Target, AP-4-A phosphorylase from Planctomycetota (possibly one domain of it): MRSEFEKKNLWAPWRMEYIQGLSGSSEGCFLCGYANEPENDAKNFVLFRTEHSMAVFNKFPYNNGHIMICPLRHTGDIADLGDNEMLDLFKGVKKTQALLRKEISPDGFNVGINIGRCAGAGLPGHVHIHIVPRWDGDTNFMAVCGQTDVVSQGLRDLYDKLIKHC

Starting binder, an 88-residue minibinder: SSEEIYQKMMRVFNKALLRLIEKYGFLPNDVFWFKLNFNSDLQQAGGDEFNEEEFREFIKFQVRDFGKNKKGLSDEELEELAKFIDSQ

Folding the sequences together gives this model.
Amino acid sequence: MRSEFEKKNLWAPWRMEYIQGLSGSSEGCFLCGYANEPENDAKNFVLFRTEHSMAVFNKFPYNNGHIMICPLRHTGDIADLGDNEMLDLFKGVKKTQALLRKEISPDGFNVGINIGRCAGAGLPGHVHIHIVPRWDGDTNFMAVCGQTDVVSQGLRDLYDKLIKHC
Amino acid sequence: SSEEIYQKMMRVFNKALLRLIEKYGFLPNDVFWFKLNFNSDLQQAGGDEFNEEEFREFIKFQVRDFGKNKKGLSDEELEELAKFIDSQ
Repeated sequence: MRSEFEKKNLWAPWRMEYIQGLSGSSEGCFLCGYANEPENDAKNFVLFRTEHSMAVFNKFPYNNGHIMICPLRHTGDIADLGDNEMLDLFKGVKKTQALLRKEISPDGFNVGINIGRCAGAGLPGHVHIHIVPRWDGDTNFMAVCGQTDVVSQGLRDLYDKLIKHC
Repeated sequence: SSEEIYQKMMRVFNKALLRLIEKYGFLPNDVFWFKLNFNSDLQQAGGDEFNEEEFREFIKFQVRDFGKNKKGLSDEELEELAKFIDSQ
């Protein structure tokens, strides 16, 4: 018997792929897709790769320069990572901060990980670290939330500047 | 255009976030992390191809899911959020 959620959403094309991602499966995971297509890194906004990780622009950023660092391997919890993978992730965080400081001069960063659906993970099968640049005098969350950036043009421009220093 | 749809629908989403804080007492920090995850979910769902109706339905799904799982909002409260989003 279909759930009430499934009945309400059967007509929407995005729901089947999205629901598959909620199961934690690598099938349809966009980060796995990027990881397996290094020839498409420029198209996919993959900024750099380490031995075990990659840095990816968020296509729908909170602020300009919102970047995600994730393992190349599909896993939903940092507890599953080996020591070298954990080290690589935070090397990626350090490199990302340095690139962003040089190019857009943020005053600070929000860095965080959401693990599991109850913590708000949008892609629970593939863990990623959010890095969001911030500025002194940037208004509280409410004011930032009230503005929507024009993102597609500015995203490509920033990517092109950062990639030069990778 | 897809950029115009994105701009319009993100304004709708941001109004829903403000309502979660102002009417339902959500902490701004929790809503901040929800928005970051929404952006990743949008990318996973192929949001760059959404029309306005698909985007609005996605917003309602995400906001209802967050409201229920984070703060245990009732079905009546979740329906009010959906109606609010539809009105924006």

The target site includes a stretch of strand bearing Asn110, Gly112 and His130, loops carrying Phe60, Tyr62 and Gly120 to Leu123, and helices presenting Trp14, Tyr18 and Phe141. The binder's second helix makes most of the contacts, supported by its first and third. All structures and binding effects here come from computation, and none has been measured. Each design is built on and compared with the best so far, called the parent sequence.

The first design is D41E+Q44E+F61S. All three original residues touch target Tyr18: Asp41 hydrogen bonds to it, Gln44 also bonds to the target backbone at Gly28 and Phe30, and Phe61 also rests on target Trp14. With these substitutions, the binder is predicted to grip the target worse. No reliable bound arrangement emerges, so the contacts cannot show which change is responsible.

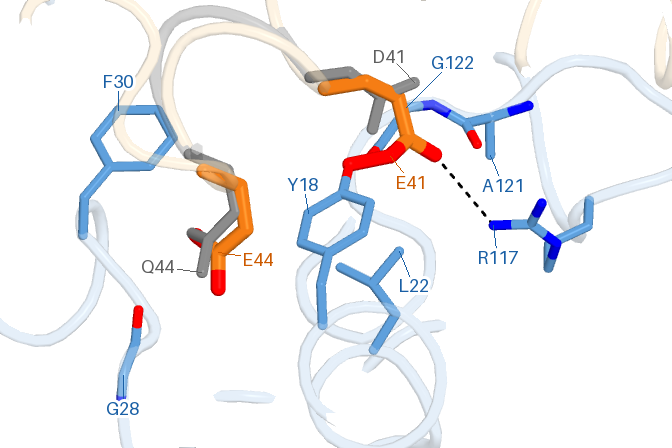
Q44E and D41E, with old side chains in gray, new ones in orange and target residues, including Tyr18, Gly28 and Phe30, in blue. Dashes in these pictures mark polar contacts in a single prediction; the text goes by what most predictions agree on, which may be fewer bonds.

W33S+N39F alters the second helix, where Trp33 lies against target Gly112 and His130, and Asn39 touches target Phe60 and bonds to its backbone. In silico, the pair should leave affinity about the same, and the parent sequence stays. Ser33 only grazes the target, while Phe39 meets target Phe60, Pro61 and Tyr62. Better packing at one position may offset a loss at the other.

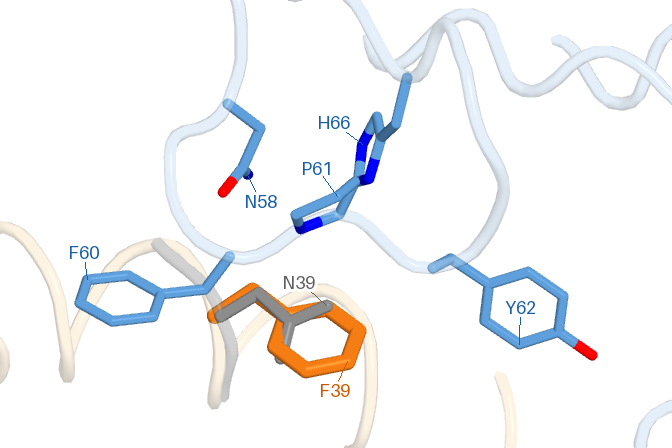
N39F beside target Phe60, Pro61 and Tyr62.

W33N changes only the tryptophan that covers target Gly112 and His130. Under this substitution, predicted affinity goes down, and the binder has no dependable placement. Glycine leaves room for a broad ring to lie against a strand, and asparagine probably cannot fill that space. This fits the idea that Phe39 compensates in the previous design.

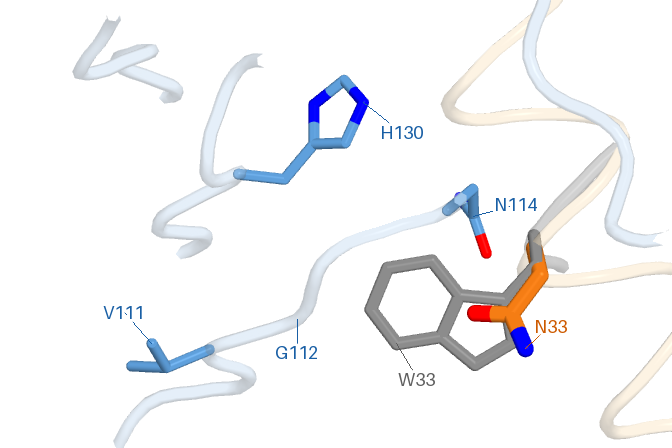
W33N near target Gly112, Asn114 and His130.

N39L+N69Y replaces Asn39, which bonds to the backbone of target Phe60, and Asn69, a third-helix residue with no lasting target contact. In this variant, the modelled bond with the target is far stronger, and it becomes the parent sequence. Leu39 nestles against target Phe60 and Tyr62, while Tyr69 lies along target Arg117 and hydrogen bonds to it. Leucine suits two aromatic neighbors, but either change could explain the gain at this point.

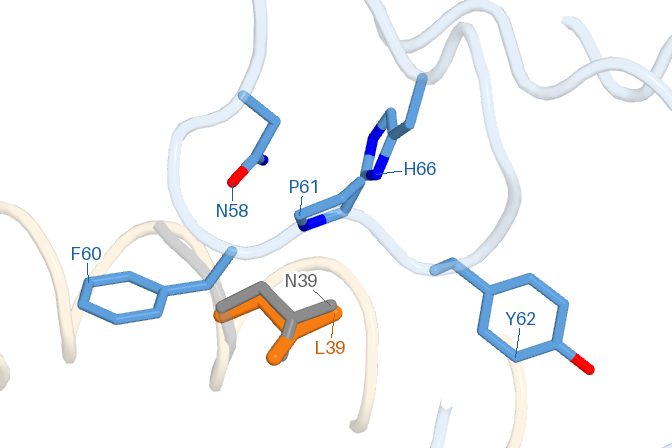
N39L with target Phe60, Tyr62 and His66.

L39G+L42F changes two second-helix leucines that both touch target Phe60, with Leu39 also reaching Tyr62. The binder is expected to grip worse with this pair. Phe42 still meets Phe60, but Gly39 hardly reaches the target. Glycine removes the hydrophobic side chain and tends to destabilize helices, a plausible cause, though Phe42 may share the blame.

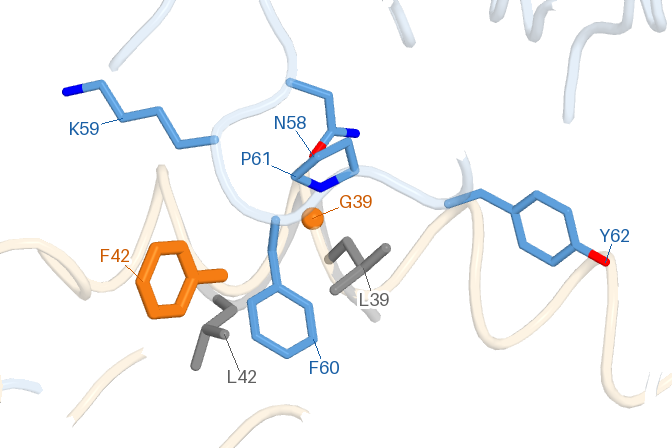
L39G and L42F around target Asn58, Phe60 and Tyr62.

In V31Q+F61W, the outgoing valine touches target Phe141, and the phenylalanine now sits against target Phe5 and Tyr18. Computationally, the pair should lower affinity. Trp61 keeps both partners, whereas Gln31 leaves Phe141 and merely brushes target Thr139. Binder Leu17 also loses Phe141, suggesting that a polar residue disturbs this hydrophobic patch, although the larger ring at 61 could contribute.

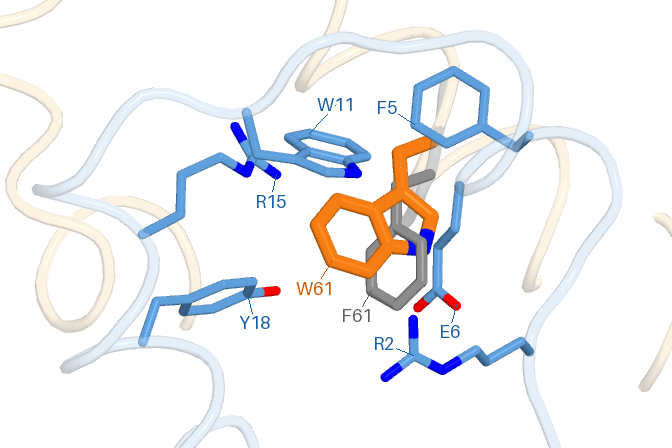
F61W among target Phe5, Trp11 and Tyr18.

R64F replaces a third-helix arginine that has no consistent partner on the target. Computed affinity holds steady, and the substitution is not kept. Phe64 reaches target Phe5 and Leu10, and other binder residues gain contacts there too. Extra contact near the start of the target chain apparently adds little.

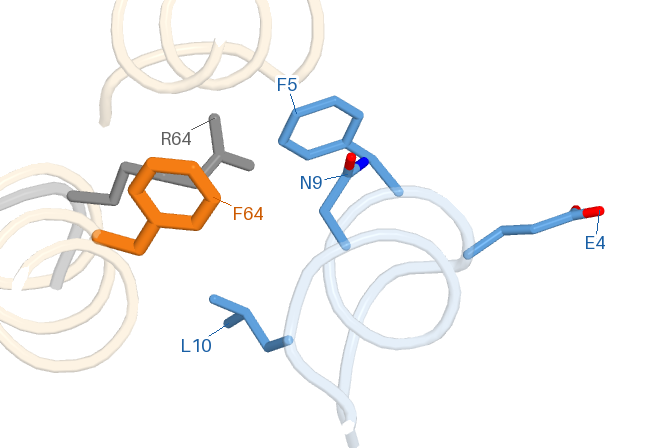
R64F near target Phe5 and Leu10.

E3D+F32L changes first-helix Glu3, which has no stable contact in the parent sequence, and second-helix Phe32, which touches target Tyr62, Asn110 and Phe141. The predicted bond is weaker in this variant. Asp3 skims target Ser152, and Leu32 keeps the two aromatic partners but loses Asn110. Leucine may be too small to span the space the ring fills.

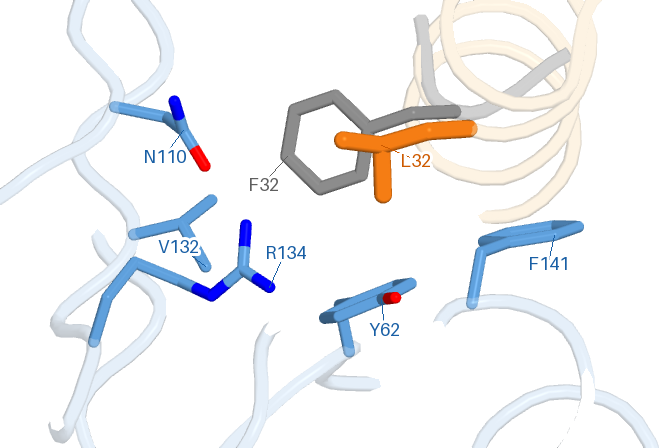
F32L among target Tyr62, Asn110 and Phe141.

D41V+K70M replaces Asp41, which bonds to target Tyr18 and touches Gly122, and third-helix Lys70, which just reaches target Cys118. With these changes, the modelled grip is worse. Val41 keeps both neighbors but loses the hydrogen bond, and Met70 stays peripheral. Binder Asp48 also loses its salt bridge to target Lys59. Either loss might matter, and the two substitutions cannot be separated.

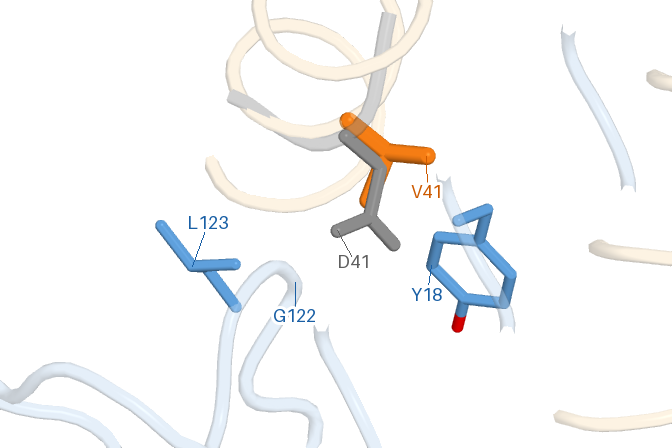
D41V beside target Tyr18, Gly122 and Leu123.

Y69N restores the original asparagine in place of the tyrosine that bonds to target Arg117. In silico, this should not appreciably alter affinity, so the parent sequence keeps Tyr69. Asn69 makes no persistent contact. Because this design differs from the start only by N39L, it points to Leu39 as the main source of the earlier large gain.

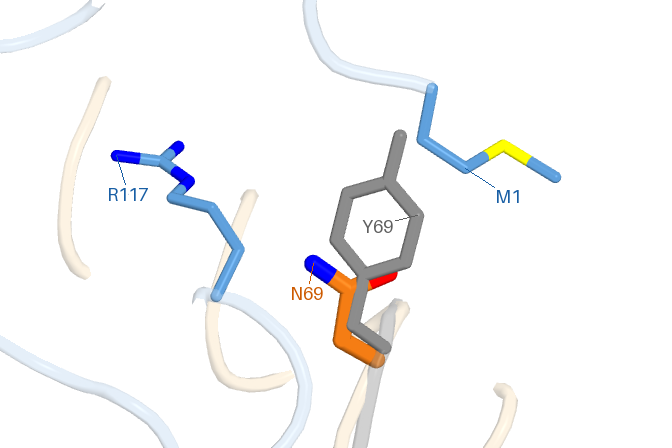
Y69N with target Met1 and Arg117.

G47R+E54G changes a loop glycine that grazes target Phe60 and a third-helix glutamate that rests on target Pro13 and Trp14. Under this pair, expected affinity falls. Arg47 gains packing against Phe60, but Gly54 gives up both partners, and binder Gln43 loses its hydrogen bond to target Tyr34. Taking glycine out of a loop and putting one into a helix could each unsettle the binder's shape.

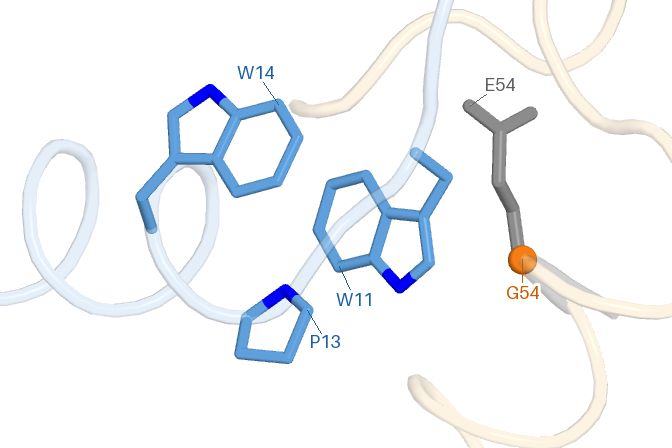
E54G beside target Trp11, Pro13 and Trp14.

E3D+F32Y+F50H revisits the unengaged Glu3 and the Phe32 ring between target Tyr62, Asn110 and Phe141, and adds loop residue Phe50, which touches target Trp14. The computed bond is weaker than in the parent sequence. Asp3 and Tyr32 gain hydrogen bonds to target Ser152 and Asn110 respectively, and His50 stays on Trp14, but Tyr32 no longer meets Phe141. The new polar bonds may not repay the lost hydrophobic packing.

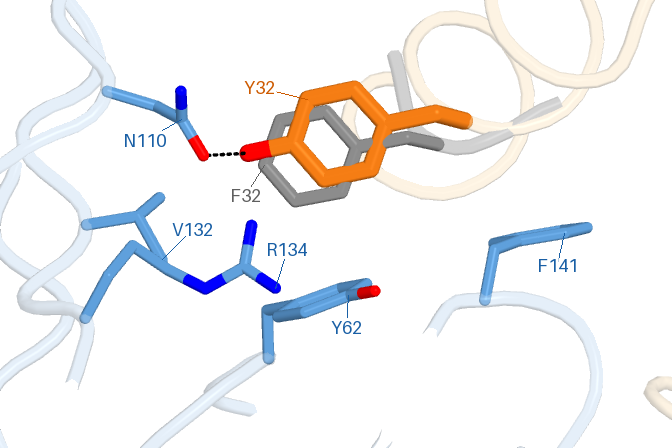
F32Y among target Tyr62, Asn110 and Phe141.

F32H+Q44I replaces the same phenylalanine along with Gln44, which bonds to the backbone of target Gly28 and Phe30. With this pair, the binder is predicted to grip far worse. His32 bonds to target Tyr62 but loses Asn110 and Phe141. Ile44 touches target Tyr18, Phe30 and Leu123, yet its side chain cannot form hydrogen bonds. Weakening two anchors on the second helix at once probably explains the large drop.

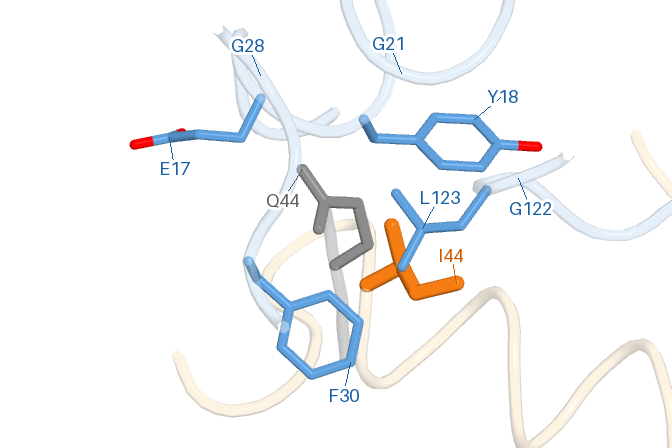
Q44I near target Tyr18, Gly28, Phe30 and Leu123.

N37D changes a second-helix asparagine that bonds to target Asn114 and the backbone of Gly120. In silico, it should raise affinity, and the design becomes the parent sequence. Asp37 keeps the Asn114 bond and now bonds to target His128, His130 and the backbone of Gly122. A carboxylate of nearly the same size as the amide seems well matched to this cluster of potential hydrogen bond donors.

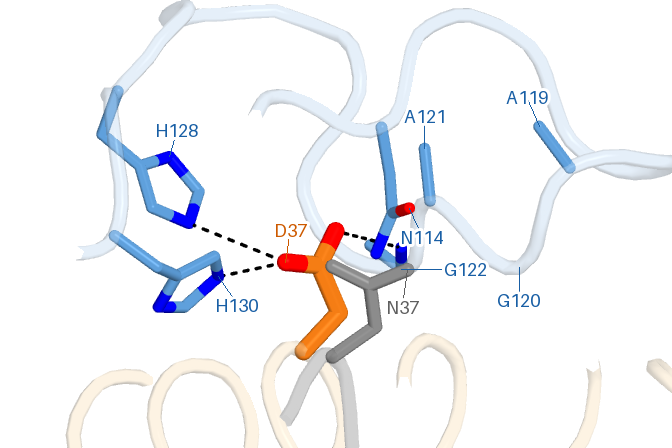
N37D with target Asn114, Gly122, His128 and His130.

D37L+A45M replaces that aspartate, with its bonds to target Asn114 and the histidines, and Ala45, which touches target Tyr18. Under these substitutions, predicted affinity drops sharply. Leu37 lies against target Gly120 to Gly122 with none of the hydrogen bonds, while Met45 meets target Trp14 instead of Tyr18. A hydrophobic group in a polar pocket is the likeliest problem, though the bulkier methionine may add to it.

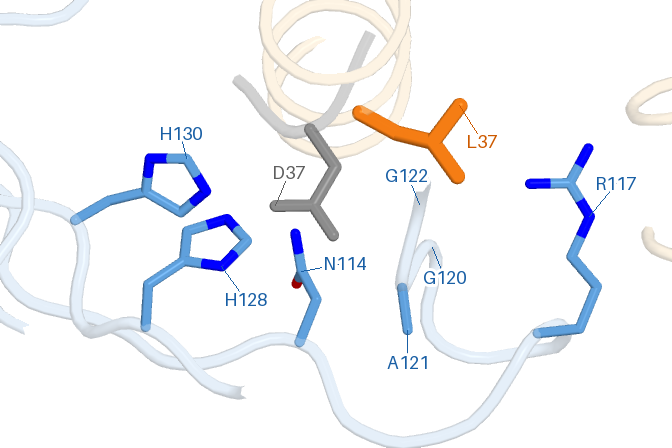
D37L with target Asn114, Ala121, His128 and His130.

Q7A+N14D+D41S changes first-helix Gln7 and Asn14, which touch target Val150 and Cys145 respectively, and Asp41, which now touches target Tyr18 and Gly122 and bonds to the backbone of Leu123. The modelled bond is stronger in this variant, and all three substitutions enter the parent sequence. Ala7 scarcely contacts the target, Asp14 and Ser41 keep their predecessors' packing partners, and binder Leu17 regains target Phe141. Some hydrogen bonds disappear, including that from binder Asp37 to target His128, so the contacts do not clearly explain the gain.

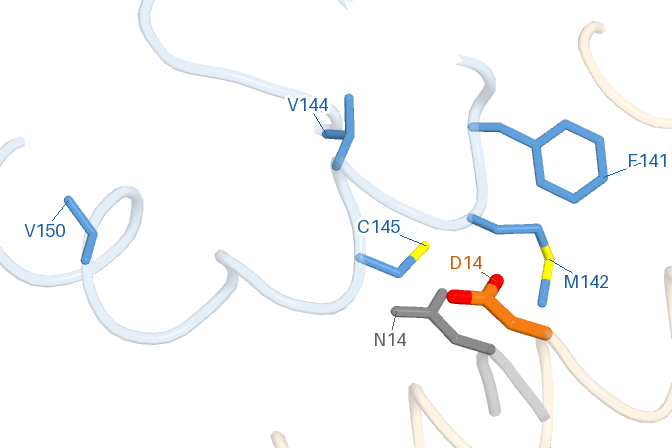
N14D near target Phe141, Cys145 and Val150.

D14E+F58A lengthens the aspartate on target Cys145 and trims the third-helix phenylalanine on target Trp14 and Tyr18. The binder is expected to grip worse with this pair. Glu14 only brushes target Val144 and Cys145, and Ala58 keeps Trp14 but loses Tyr18. Losing the aromatic ring is a plausible cause, as is the looser fit at 14.

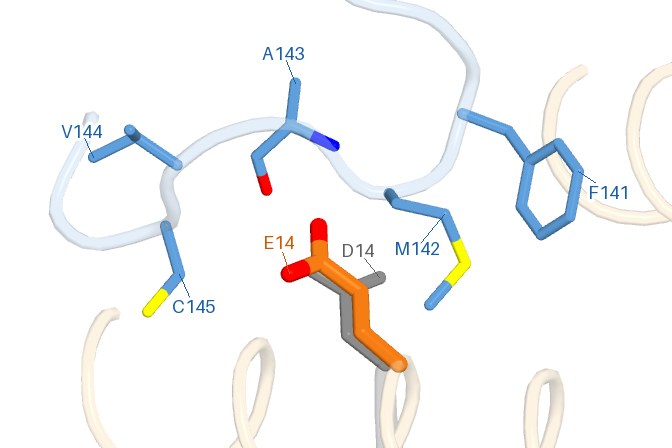
D14E beside target Val144 and Cys145.

F66I replaces a third-helix phenylalanine that rests on target Gly120. The predicted bond is about as strong as in the parent sequence, which is retained. Ile66 makes only glancing contact with target Arg117 to Gly120, suggesting that the ring contributes little here.

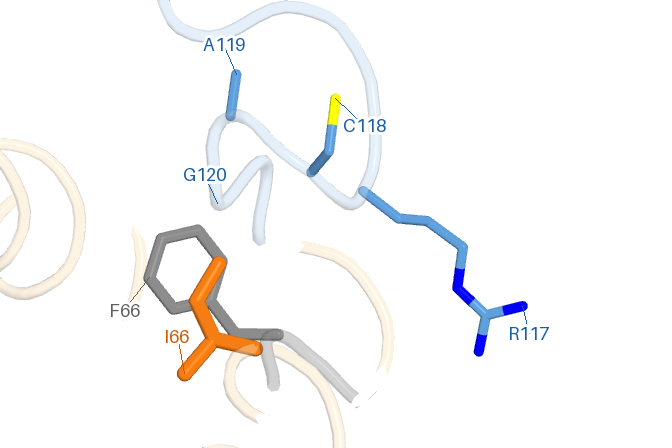
F66I alongside target Arg117, Cys118, Ala119 and Gly120.

The best design overall carries Q7A+N14D+N37D+N39L+D41S+N69Y and is predicted to bind far better than the start, with a confidently modelled interface.

Final binder: SSEEIYAKMMRVFDKALLRLIEKYGFLPNDVFWFKLDFLSSLQQAGGDEFNEEEFREFIKFQVRDFGKYKKGLSDEELEELAKFIDSQ

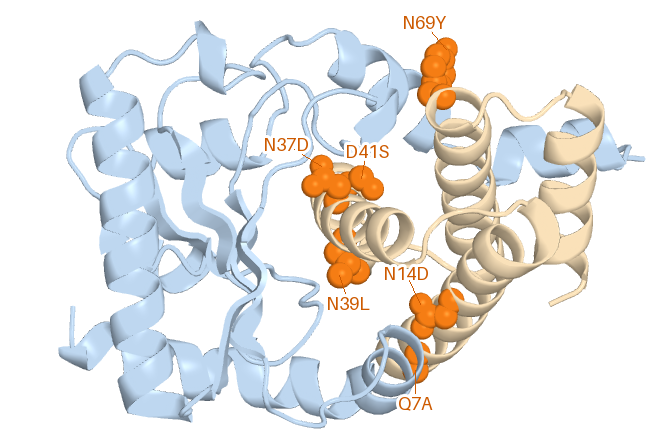
The final complex, with the target in pale blue, the binder in pale orange and side chains that differ from the start as orange spheres.

Against this target, the predictions favor a second helix that matches hydrophobic and polar patches in turn. The best-supported choices are leucine at 39, against target Phe60 and Tyr62; aspartate at 37, among target Asn114, His130 and the Gly122 backbone; and tryptophan at 33, over target Gly112. Designs with several substitutions suggest, less firmly, keeping phenylalanine at 32, a hydrophobic residue at 31 for target Phe141, glutamine at 44 for its backbone hydrogen bonds, and phenylalanines at 58 and 61 for target Trp14 and Tyr18. Binder Ala7, Asp14 and Ser41 are favored as a group, while the changes tried at 64, 66 and 69 make little difference on their own.

The predictions argue against glycine at helical contact positions, shrinking or adding polarity to the central aromatic residues, and hydrophobic replacements at 37 or 44, where the target offers hydrogen bonds.